Mutating a nanobody against a DUF4375 protein

The target is a DUF4375 domain-containing protein from Burkholderiales: MNSELETWILEVGDLVIQRQADGGVSALSEPERAIYRMWLIDYAVRNSGSFGPLEDMDSTALADLATFARDARLLGLASWLALSSDEEAFCATYHDRFDEGCAELKAFYEGSGAQTGS

The starting binder is a nanobody: EVQLVESGGGVVQPGRSLRLSCAASGFTLSGYTMSWVRQAPGKGLEWIGDILFGGTTYYNPSLKSLVTISRDDSTNTLYLQMNSLRAEDTAIYYCAKSRAFFGRYFDLWGKGTLVTVSS

The two are predicted to dock like this:
Amino acid sequence: MNSELETWILEVGDLVIQRQADGGVSALSEPERAIYRMWLIDYAVRNSGSFGPLEDMDSTALADLATFARDARLLGLASWLALSSDEEAFCATYHDRFDEGCAELKAFYEGSGAQTGS
Amino acid sequence: EVQLVESGGGVVQPGRSLRLSCAASGFTLSGYTMSWVRQAPGKGLEWIGDILFGGTTYYNPSLKSLVTISRDDSTNTLYLQMNSLRAEDTAIYYCAKSRAFFGRYFDLWGKGTLVTVSS
Repeated sequence: MNSELETWILEVGDLVIQRQADGGVSALSEPERAIYRMWLIDYAVRNSGSFGPLEDMDSTALADLATFARDARLLGLASWLALSSDEEAFCATYHDRFDEGCAELKAFYEGSGAQTGS
Repeated sequence: EVQLVESGGGVVQPGRSLRLSCAASGFTLSGYTMSWVRQAPGKGLEWIGDILFGGTTYYNPSLKSLVTISRDDSTNTLYLQMNSLRAEDTAIYYCAKSRAFFGRYFDLWGKGTLVTVSS
């Protein structure tokens, strides 16, 4: 992942998490909920190598993010999340596909005029 | 402004229990992954466990039976309960906040509280 993309996802992620903490998931717009769900998935896979933590945190996170990705026509993200029925395959491709998903989300936010703190 | 402050450390005898506190200010604990880590004299950092959104906890398998992490949202305070303490549990104990992404990348630390387990 290049440093510009990494900076963006960290900054947007921190803002979204703080907004969720202040007002709950209902305070988040749909694009912000997508970032939040990316964070939940990232925690589970990077820290445990499995979907186990998602069962406790938000058992619909993968499905809800997949729905968002299809609706927003984020084809790389949508095709990656379609692999989630096979946990081993999903985790084995995680690093490259996560980076691609972040790039699609960034382009979506910039194309839609969504706030990123610029 | 934004800070974490641990307390409750001290000298305890082996076999006793101890509860550490971590007070957060400037942000709401319940929206973040919060962690306890420790550093024994002359050793590296050892992860103890996490508490996540919604209160779910995950622990270092080697410590799982000895520790419990909890959170009181009304006082914005994180706790570490430690039981059956041993001399090897002597360490500085830290609470820490993770950045949103890329695993346990701690961007805010407390100053630590020393626990000495000594007979």

The site is almost entirely helical. The target's Ile9, Gly13, Ile35, Met38, Trp39 and Phe98 form a hydrophobic patch, with Leu10 and the acidic Asp14 and Asp42 alongside. The nanobody's CDR3 loop covers this area, while CDR2 meets the target's Tyr43, Pro53 and Met57.

All structures and binding effects described here are computed, not measured. Residues are numbered sequentially along each chain, not by an antibody scheme, and every mutation is in the binder.

1. The first variant combines Y32F in CDR1 with G54L in CDR2. Tyr32 only grazes the target's Gln18, and Gly54 has no consistent contact. The pair is predicted to boost binding and becomes the best design so far. Phe32 still just brushes Gln18, and Leu54 finds no steady partner, so the contacts do not explain the gain.

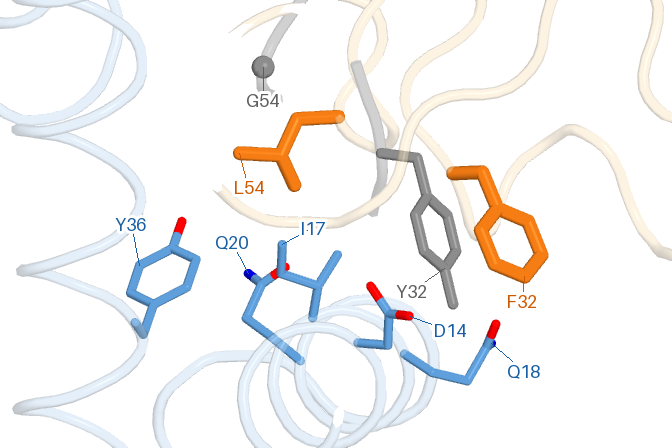
Y32F and G54L near target Ile17, Gln18 and Tyr36, with old side chains gray, new ones orange and target residues blue. Only one of the repeated predictions is pictured each time, with dashes for its possible hydrogen bonds; the text follows the consensus of the predictions, so the two can differ.

2. R99N shortens a CDR3 arginine that lies against the target's Leu10 and forms a salt bridge with its Asp14. Predicted affinity is far lower, and the binder can no longer be placed reliably. Asparagine may be too small to cover this face of the helix.

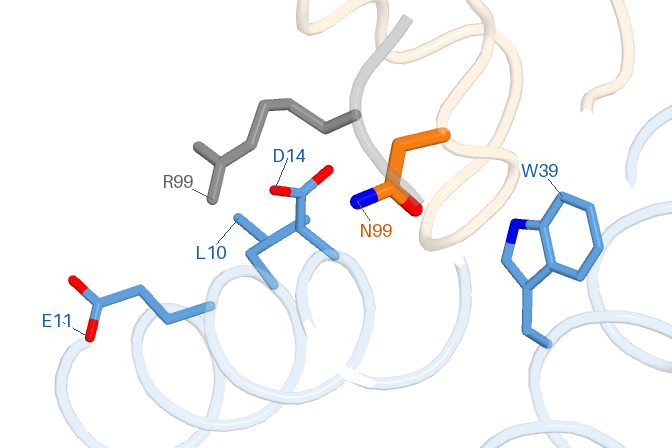
R99N beside target Leu10 and Asp14.

3. F53Y adds a hydroxyl to a CDR2 ring touching target Gln20, Tyr36 and Trp39. A100H enlarges a CDR3 alanine that sits against target Gly13 and Asp14, its backbone hydrogen-bonded to Asp14 and Trp39. The variant comes out far behind in the prediction, with no dependable binding position. Histidine may not fit so close to the helix, though either mutation could be responsible.

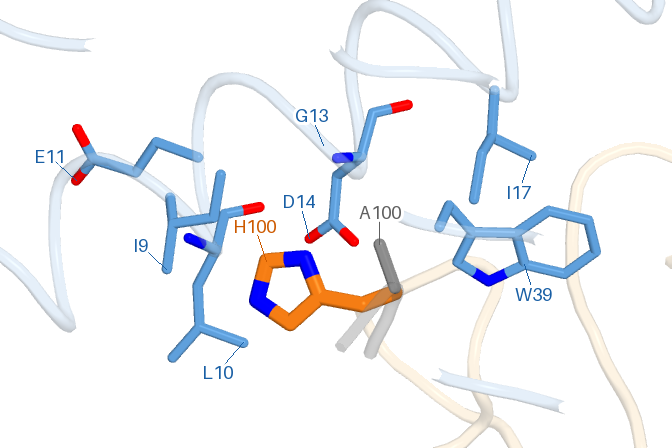
A100H laid onto the earlier design's pose, near target Gly13, Asp14 and Trp39.

4. F101L changes the CDR3 residue nestled among the target's Ile9, Gly13, Ile35, Met38, Trp39, Asp42 and Phe98. It is predicted to be very harmful, and the modelled complex becomes uncertain. Leucine is still hydrophobic, so this pocket probably also needs the size and flat shape of the ring.

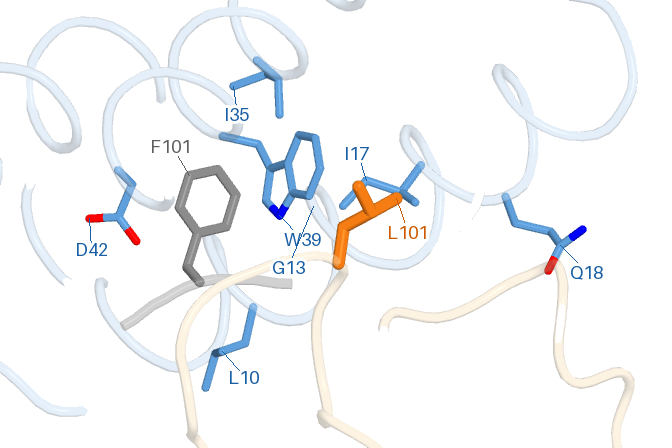
F101L laid onto the earlier design's pose, near target Gly13, Ile35 and Trp39.

5. F102L and Y105W both alter CDR3 aromatics. Phe102 contacts target Met1, Glu6, Ile9, Leu10, Arg46 and Phe98, with a backbone hydrogen bond to Asp42, while Tyr105 rests on Leu10. The variant is predicted to bind much worse and yields no trustworthy pose. Leucine may leave a gap, or tryptophan may crowd its neighbors.

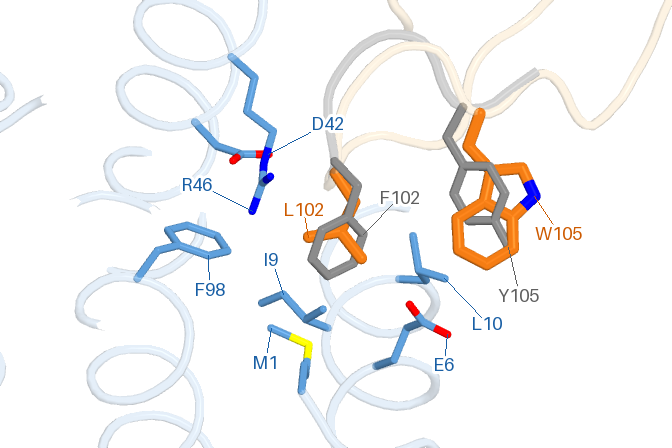
F102L and Y105W beside target Ile9, Leu10 and Arg46.

6. R99N is now paired with A100I, changing adjacent residues that lie along target Leu10, Gly13 and Asp14. Predicted affinity is much lower, and the binder's placement is unclear. R99N does this alone, so the result says little about isoleucine at position 100.

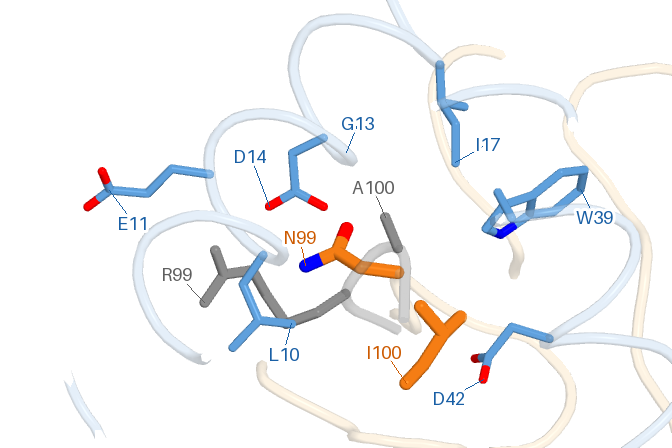
A100I and R99N laid onto the earlier design's pose, near target Leu10, Gly13 and Asp14.

7. F101M puts a flexible chain in place of the ring in the hydrophobic pocket, and R104Q neutralizes a CDR3 arginine touching target Asn47. Together they are predicted to diminish binding sharply, leaving no reliable contacts to inspect. Loss of the ring is a plausible cause, given F101L, but R104Q may contribute.

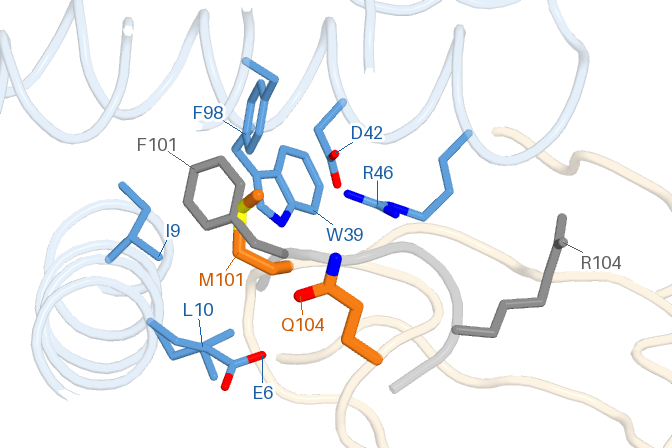
F101M and R104Q with target Ile9, Trp39 and Arg46.

8. Y58K replaces a CDR2 tyrosine that leans on target Tyr43 and Pro53 and hydrogen-bonds to the proline's backbone. F102T removes the ring beside target Ile9 and Leu10. This variant falls far behind in the prediction and has no well-defined pose. Small, polar threonine seems a poor match for that greasy surface, although its effect cannot be separated from the lysine's.

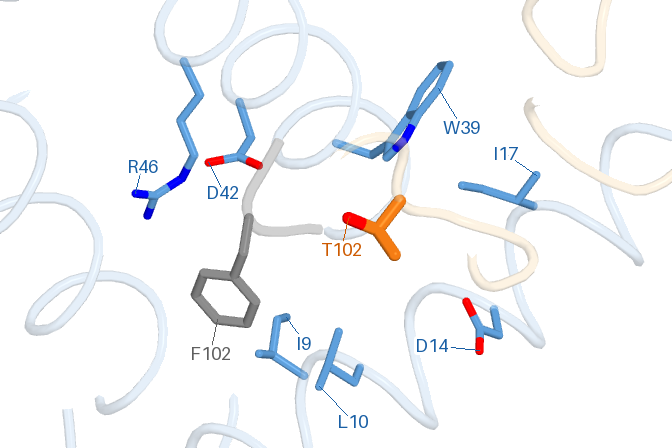
F102T laid onto the earlier design's pose, near target Ile9, Leu10 and Arg46.

9. R99M removes the charge that pairs with target Asp14, and F101D swaps the pocket-filling ring for a carboxylate. The combination is predicted to be very harmful, with no convincing placement on the target. Burying a negative charge among hydrophobic residues, close to target Asp42, is likely to be costly whatever the methionine does.

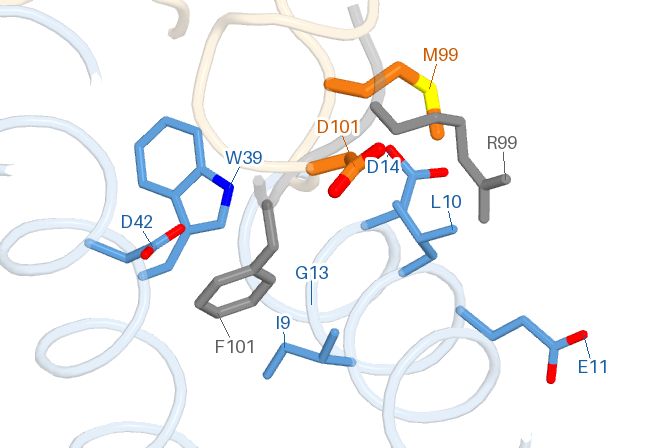
F101D and R99M near target Asp14, Trp39 and Asp42.

10. Y58D substitutes a short acid for the tyrosine touching target Tyr43 and Pro53. It is predicted to be harmless but brings no clear gain and is not kept. Asp58 makes no steady contact, and the binder loses Asp50's hydrogen bond to target Tyr43 and Phe102's contact with Glu6. New contacts may compensate: binder Thr28, Leu54 and Ala100 reach target Gln18, Met57 and Ile17, respectively.

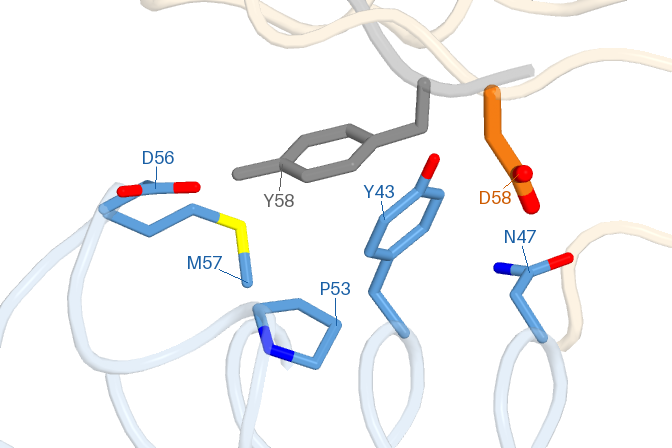
Y58D near target Tyr43, Pro53 and Met57.

11. Y58D returns with F101Y, which adds a hydroxyl to the ring surrounded by target Ile35, Met38 and Trp39. Predicted affinity is far lower, and no pose can be trusted. Since Y58D alone makes little difference, F101Y is the likely cause. The pocket may offer neither room nor a hydrogen-bond partner for the hydroxyl.

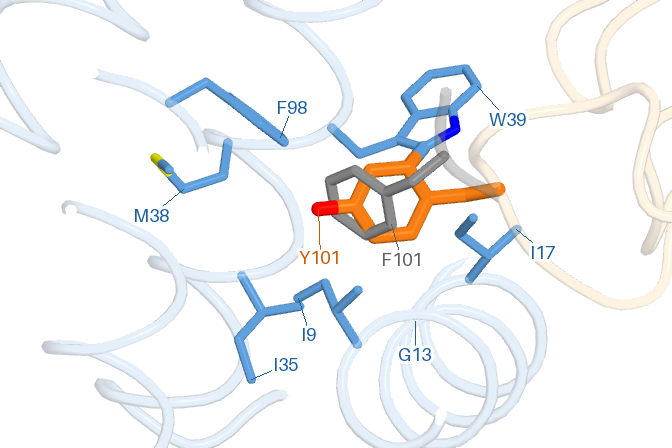
F101Y among target Ile35, Met38, Trp39 and Phe98.

12. G31Q adds a side chain where CDR1 skims target Ile17 and Gln18, and R104Y replaces the arginine against target Asn47. The variant is predicted to bind far worse. Without a reliable structure, contacts cannot explain the loss or assign it to either mutation.

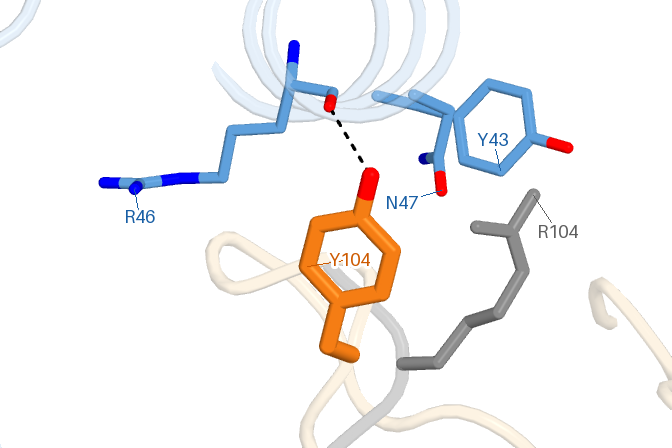
R104Y beside target Tyr43, Arg46 and Asn47.

13. S98F puts a large ring on a CDR3 position where serine has no lasting target contact. It comes out ahead in the prediction and joins Y32F and G54L in the best design so far. The binder's new Phe98 lies against target Tyr43, and burying these aromatic surfaces probably supplies the gain. Nearby contacts rearrange: binder Phe32, Thr33 and Leu52 pick up target Ala21, Tyr43 and Pro53, respectively. Meanwhile, Tyr58 leaves target Tyr43, Arg99 leaves Leu10, and Ala100 loses its backbone bond to Asp14.

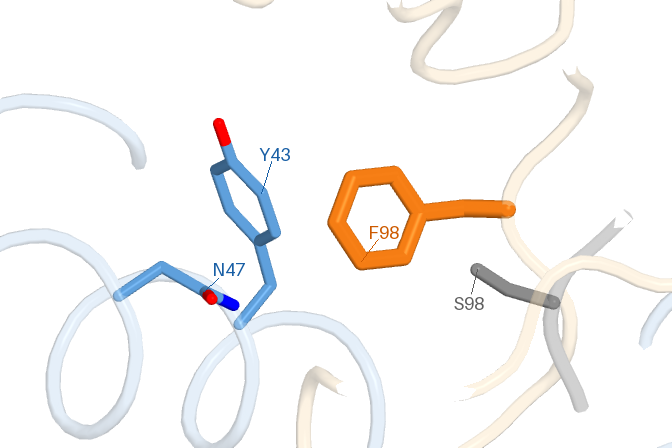
S98F beside target Tyr43 and Asn47.

14. R99Y replaces the arginine salt-bridged to target Asp14, and G103S changes a CDR3 glycine lightly touching target Asp42, Arg46 and Asn47. The pair is predicted to diminish binding and is dropped. Tyr99 covers target Leu10 and hydrogen-bonds to Asp14, while Ser103 brushes only Arg46. The loop may need glycine's backbone freedom, but this variant cannot separate the two changes.

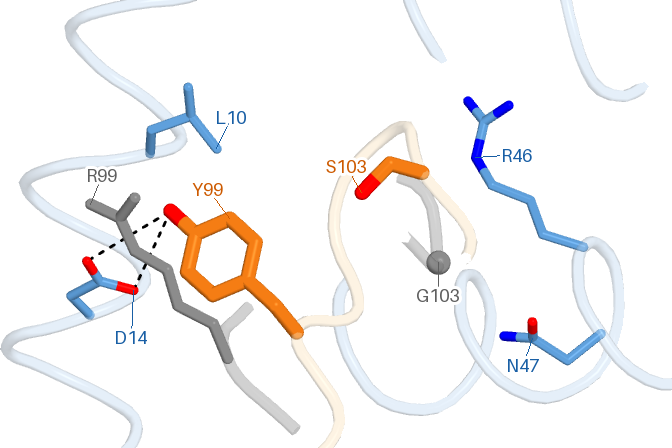
R99Y and G103S with target Leu10, Asp14, Arg46 and Asn47.

15. G31A adds a methyl group at a CDR1 position that now has no stable contact. L52D puts an acid in place of a CDR2 leucine touching target Tyr43, Pro53, Asp56 and Met57. Predicted affinity is much higher, and both mutations enter the best design so far. The binder shifts, with Asp52 hydrogen-bonding to target Tyr43 and Ala31 grazing Ile17 and Ala21. Binder Thr28 gains hydrogen bonds to target Gln18 and replaces Phe32 against Ala21, while binder Thr33 and Asp50 let go of Tyr43. Aspartate may suit the tyrosine's hydroxyl and alanine may steady CDR1, but neither is tested alone.

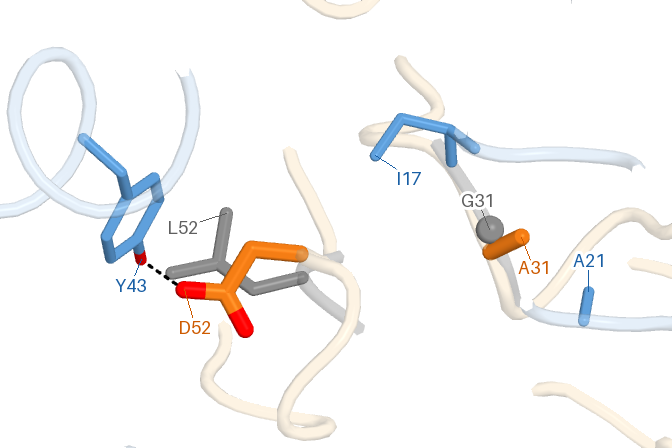
L52D and G31A near target Ile17, Ala21 and Tyr43, with the old binder laid onto the new pose.

16. R99Y is tried by itself, with Arg99 now touching target Leu10 as well as pairing with Asp14. It comes out about level in the prediction, so arginine stays. Tyr99 keeps the Leu10 contact without the salt bridge, while binder Ala100 loses target Ile17 and Arg104 loses a salt bridge to Glu6. Size may therefore matter more than charge at position 99. This also casts suspicion on G103S in variant 14, though the background differs.

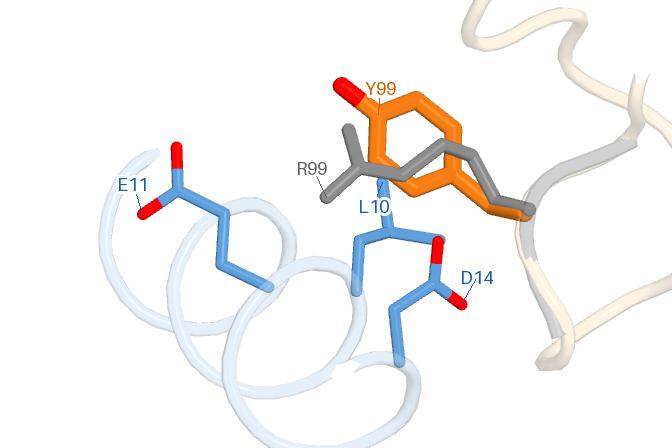
R99Y beside target Leu10, Glu11 and Asp14.

17. A31G removes the methyl group near target Ile17 and Ala21, while R99Y again replaces the arginine at target Leu10 and Asp14. The variant is predicted to bind much worse, and its pose is unresolved. Comparison with variant 16 points to Ala31, at least when position 99 is tyrosine. Its contacts are so light that it may act mainly by restraining the loop.

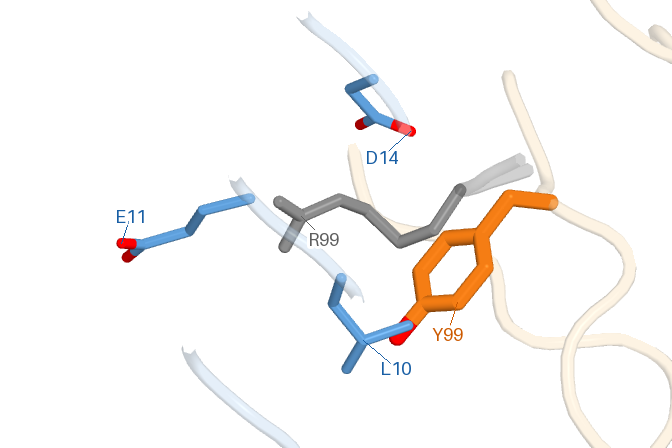
R99Y laid onto the earlier design's pose, near target Leu10, Glu11 and Asp14.

18. F27Q and F32Y make CDR1 more polar. Phe27 scarcely reaches target Gln18, whereas Phe32 now rests on target Asp14 and Ile17. The pair is predicted to be very harmful. Gln27 contacts Gln18, and Tyr32 hydrogen-bonds to Gln18 and the Asp14 backbone, but binder Lys97 loses its salt bridge to Asp14. The new bonds may not repay that loss, or Phe27 may be needed to support the loop.

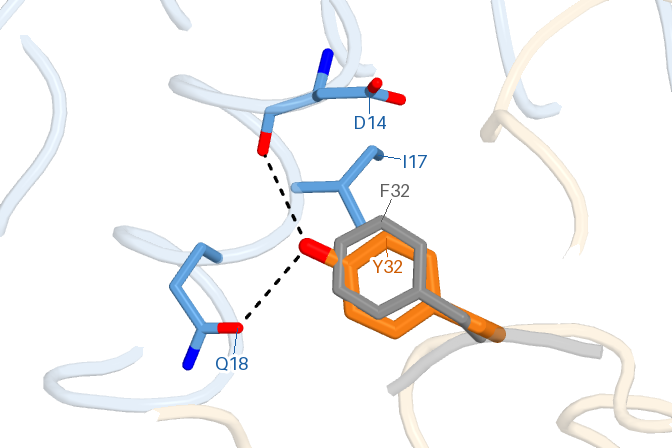
F32Y beside target Asp14, Ile17 and Gln18.

19. R99G strips away the side chain spanning target Leu10 and Asp14. It comes out far behind in the prediction. Gly99 hardly touches Asp14, binder Ala100 and Phe101 lose target Ile17 and Ile35, and Phe102 loses a backbone bond to Arg46. New contacts with target Leu40, Gly13 and Glu6 do not appear to compensate. A large residue here probably both covers the helix and helps seat CDR3.

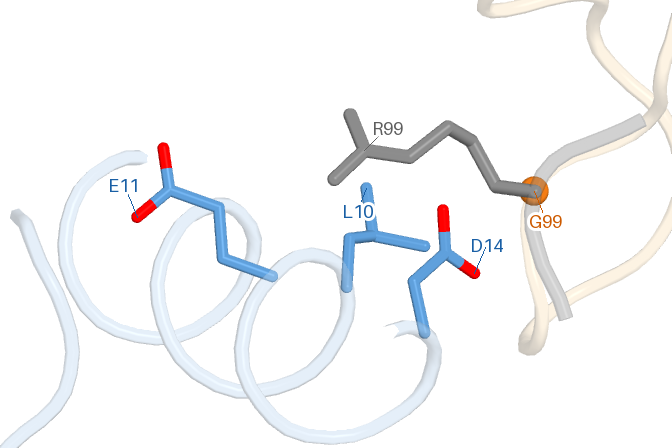
R99G beside target Leu10, Glu11 and Asp14.

The best design overall is variant 15, which carries G31A, Y32F, L52D, G54L and S98F. It has a confidently modelled interface and is predicted to bind far better than the starting nanobody.

Its sequence is: EVQLVESGGGVVQPGRSLRLSCAASGFTLSAFTMSWVRQAPGKGLEWIGDIDFLGTTYYNPSLKSLVTISRDDSTNTLYLQMNSLRAEDTAIYYCAKFRAFFGRYFDLWGKGTLVTVSS

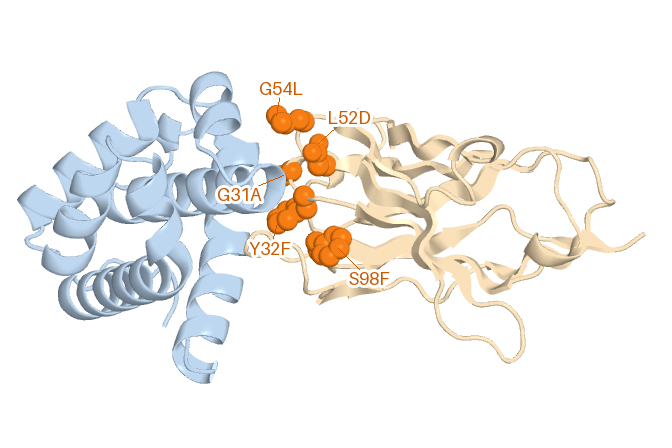
The whole final complex, with the target pale blue, the binder pale orange and side chains that differ from the start as orange spheres.

For this target, the predictions favor a hydrophobic CDR3 tip with polar contacts around it. The clearest preference is for Phe101 in the pocket lined by target Ile35, Met38 and Trp39, where even leucine or tyrosine is disfavored. Its neighbors Ala100 and Phe102 add close packing and backbone hydrogen bonds. A small residue and an aromatic ring, respectively, look safest there, although both are changed only in pairs. Position 99 favors a large side chain, arginine or tyrosine, along target Leu10 and Asp14.

Around that core, the predictions favor a phenylalanine at binder position 98 against target Tyr43. They also favor Asp52, which hydrogen-bonds to the same tyrosine, in combination with Ala31. On the flanks, binder Thr28, Phe32 and Leu54 meet target Gln18, Ile17 and Met57, while Lys97 and Arg104 pair with target Asp14 and Glu6. The changes to avoid are replacing the rings at 101 and 102, shrinking residue 99, returning position 31 to glycine alongside Tyr99, and making both CDR1 phenylalanines more polar, even when that adds hydrogen bonds.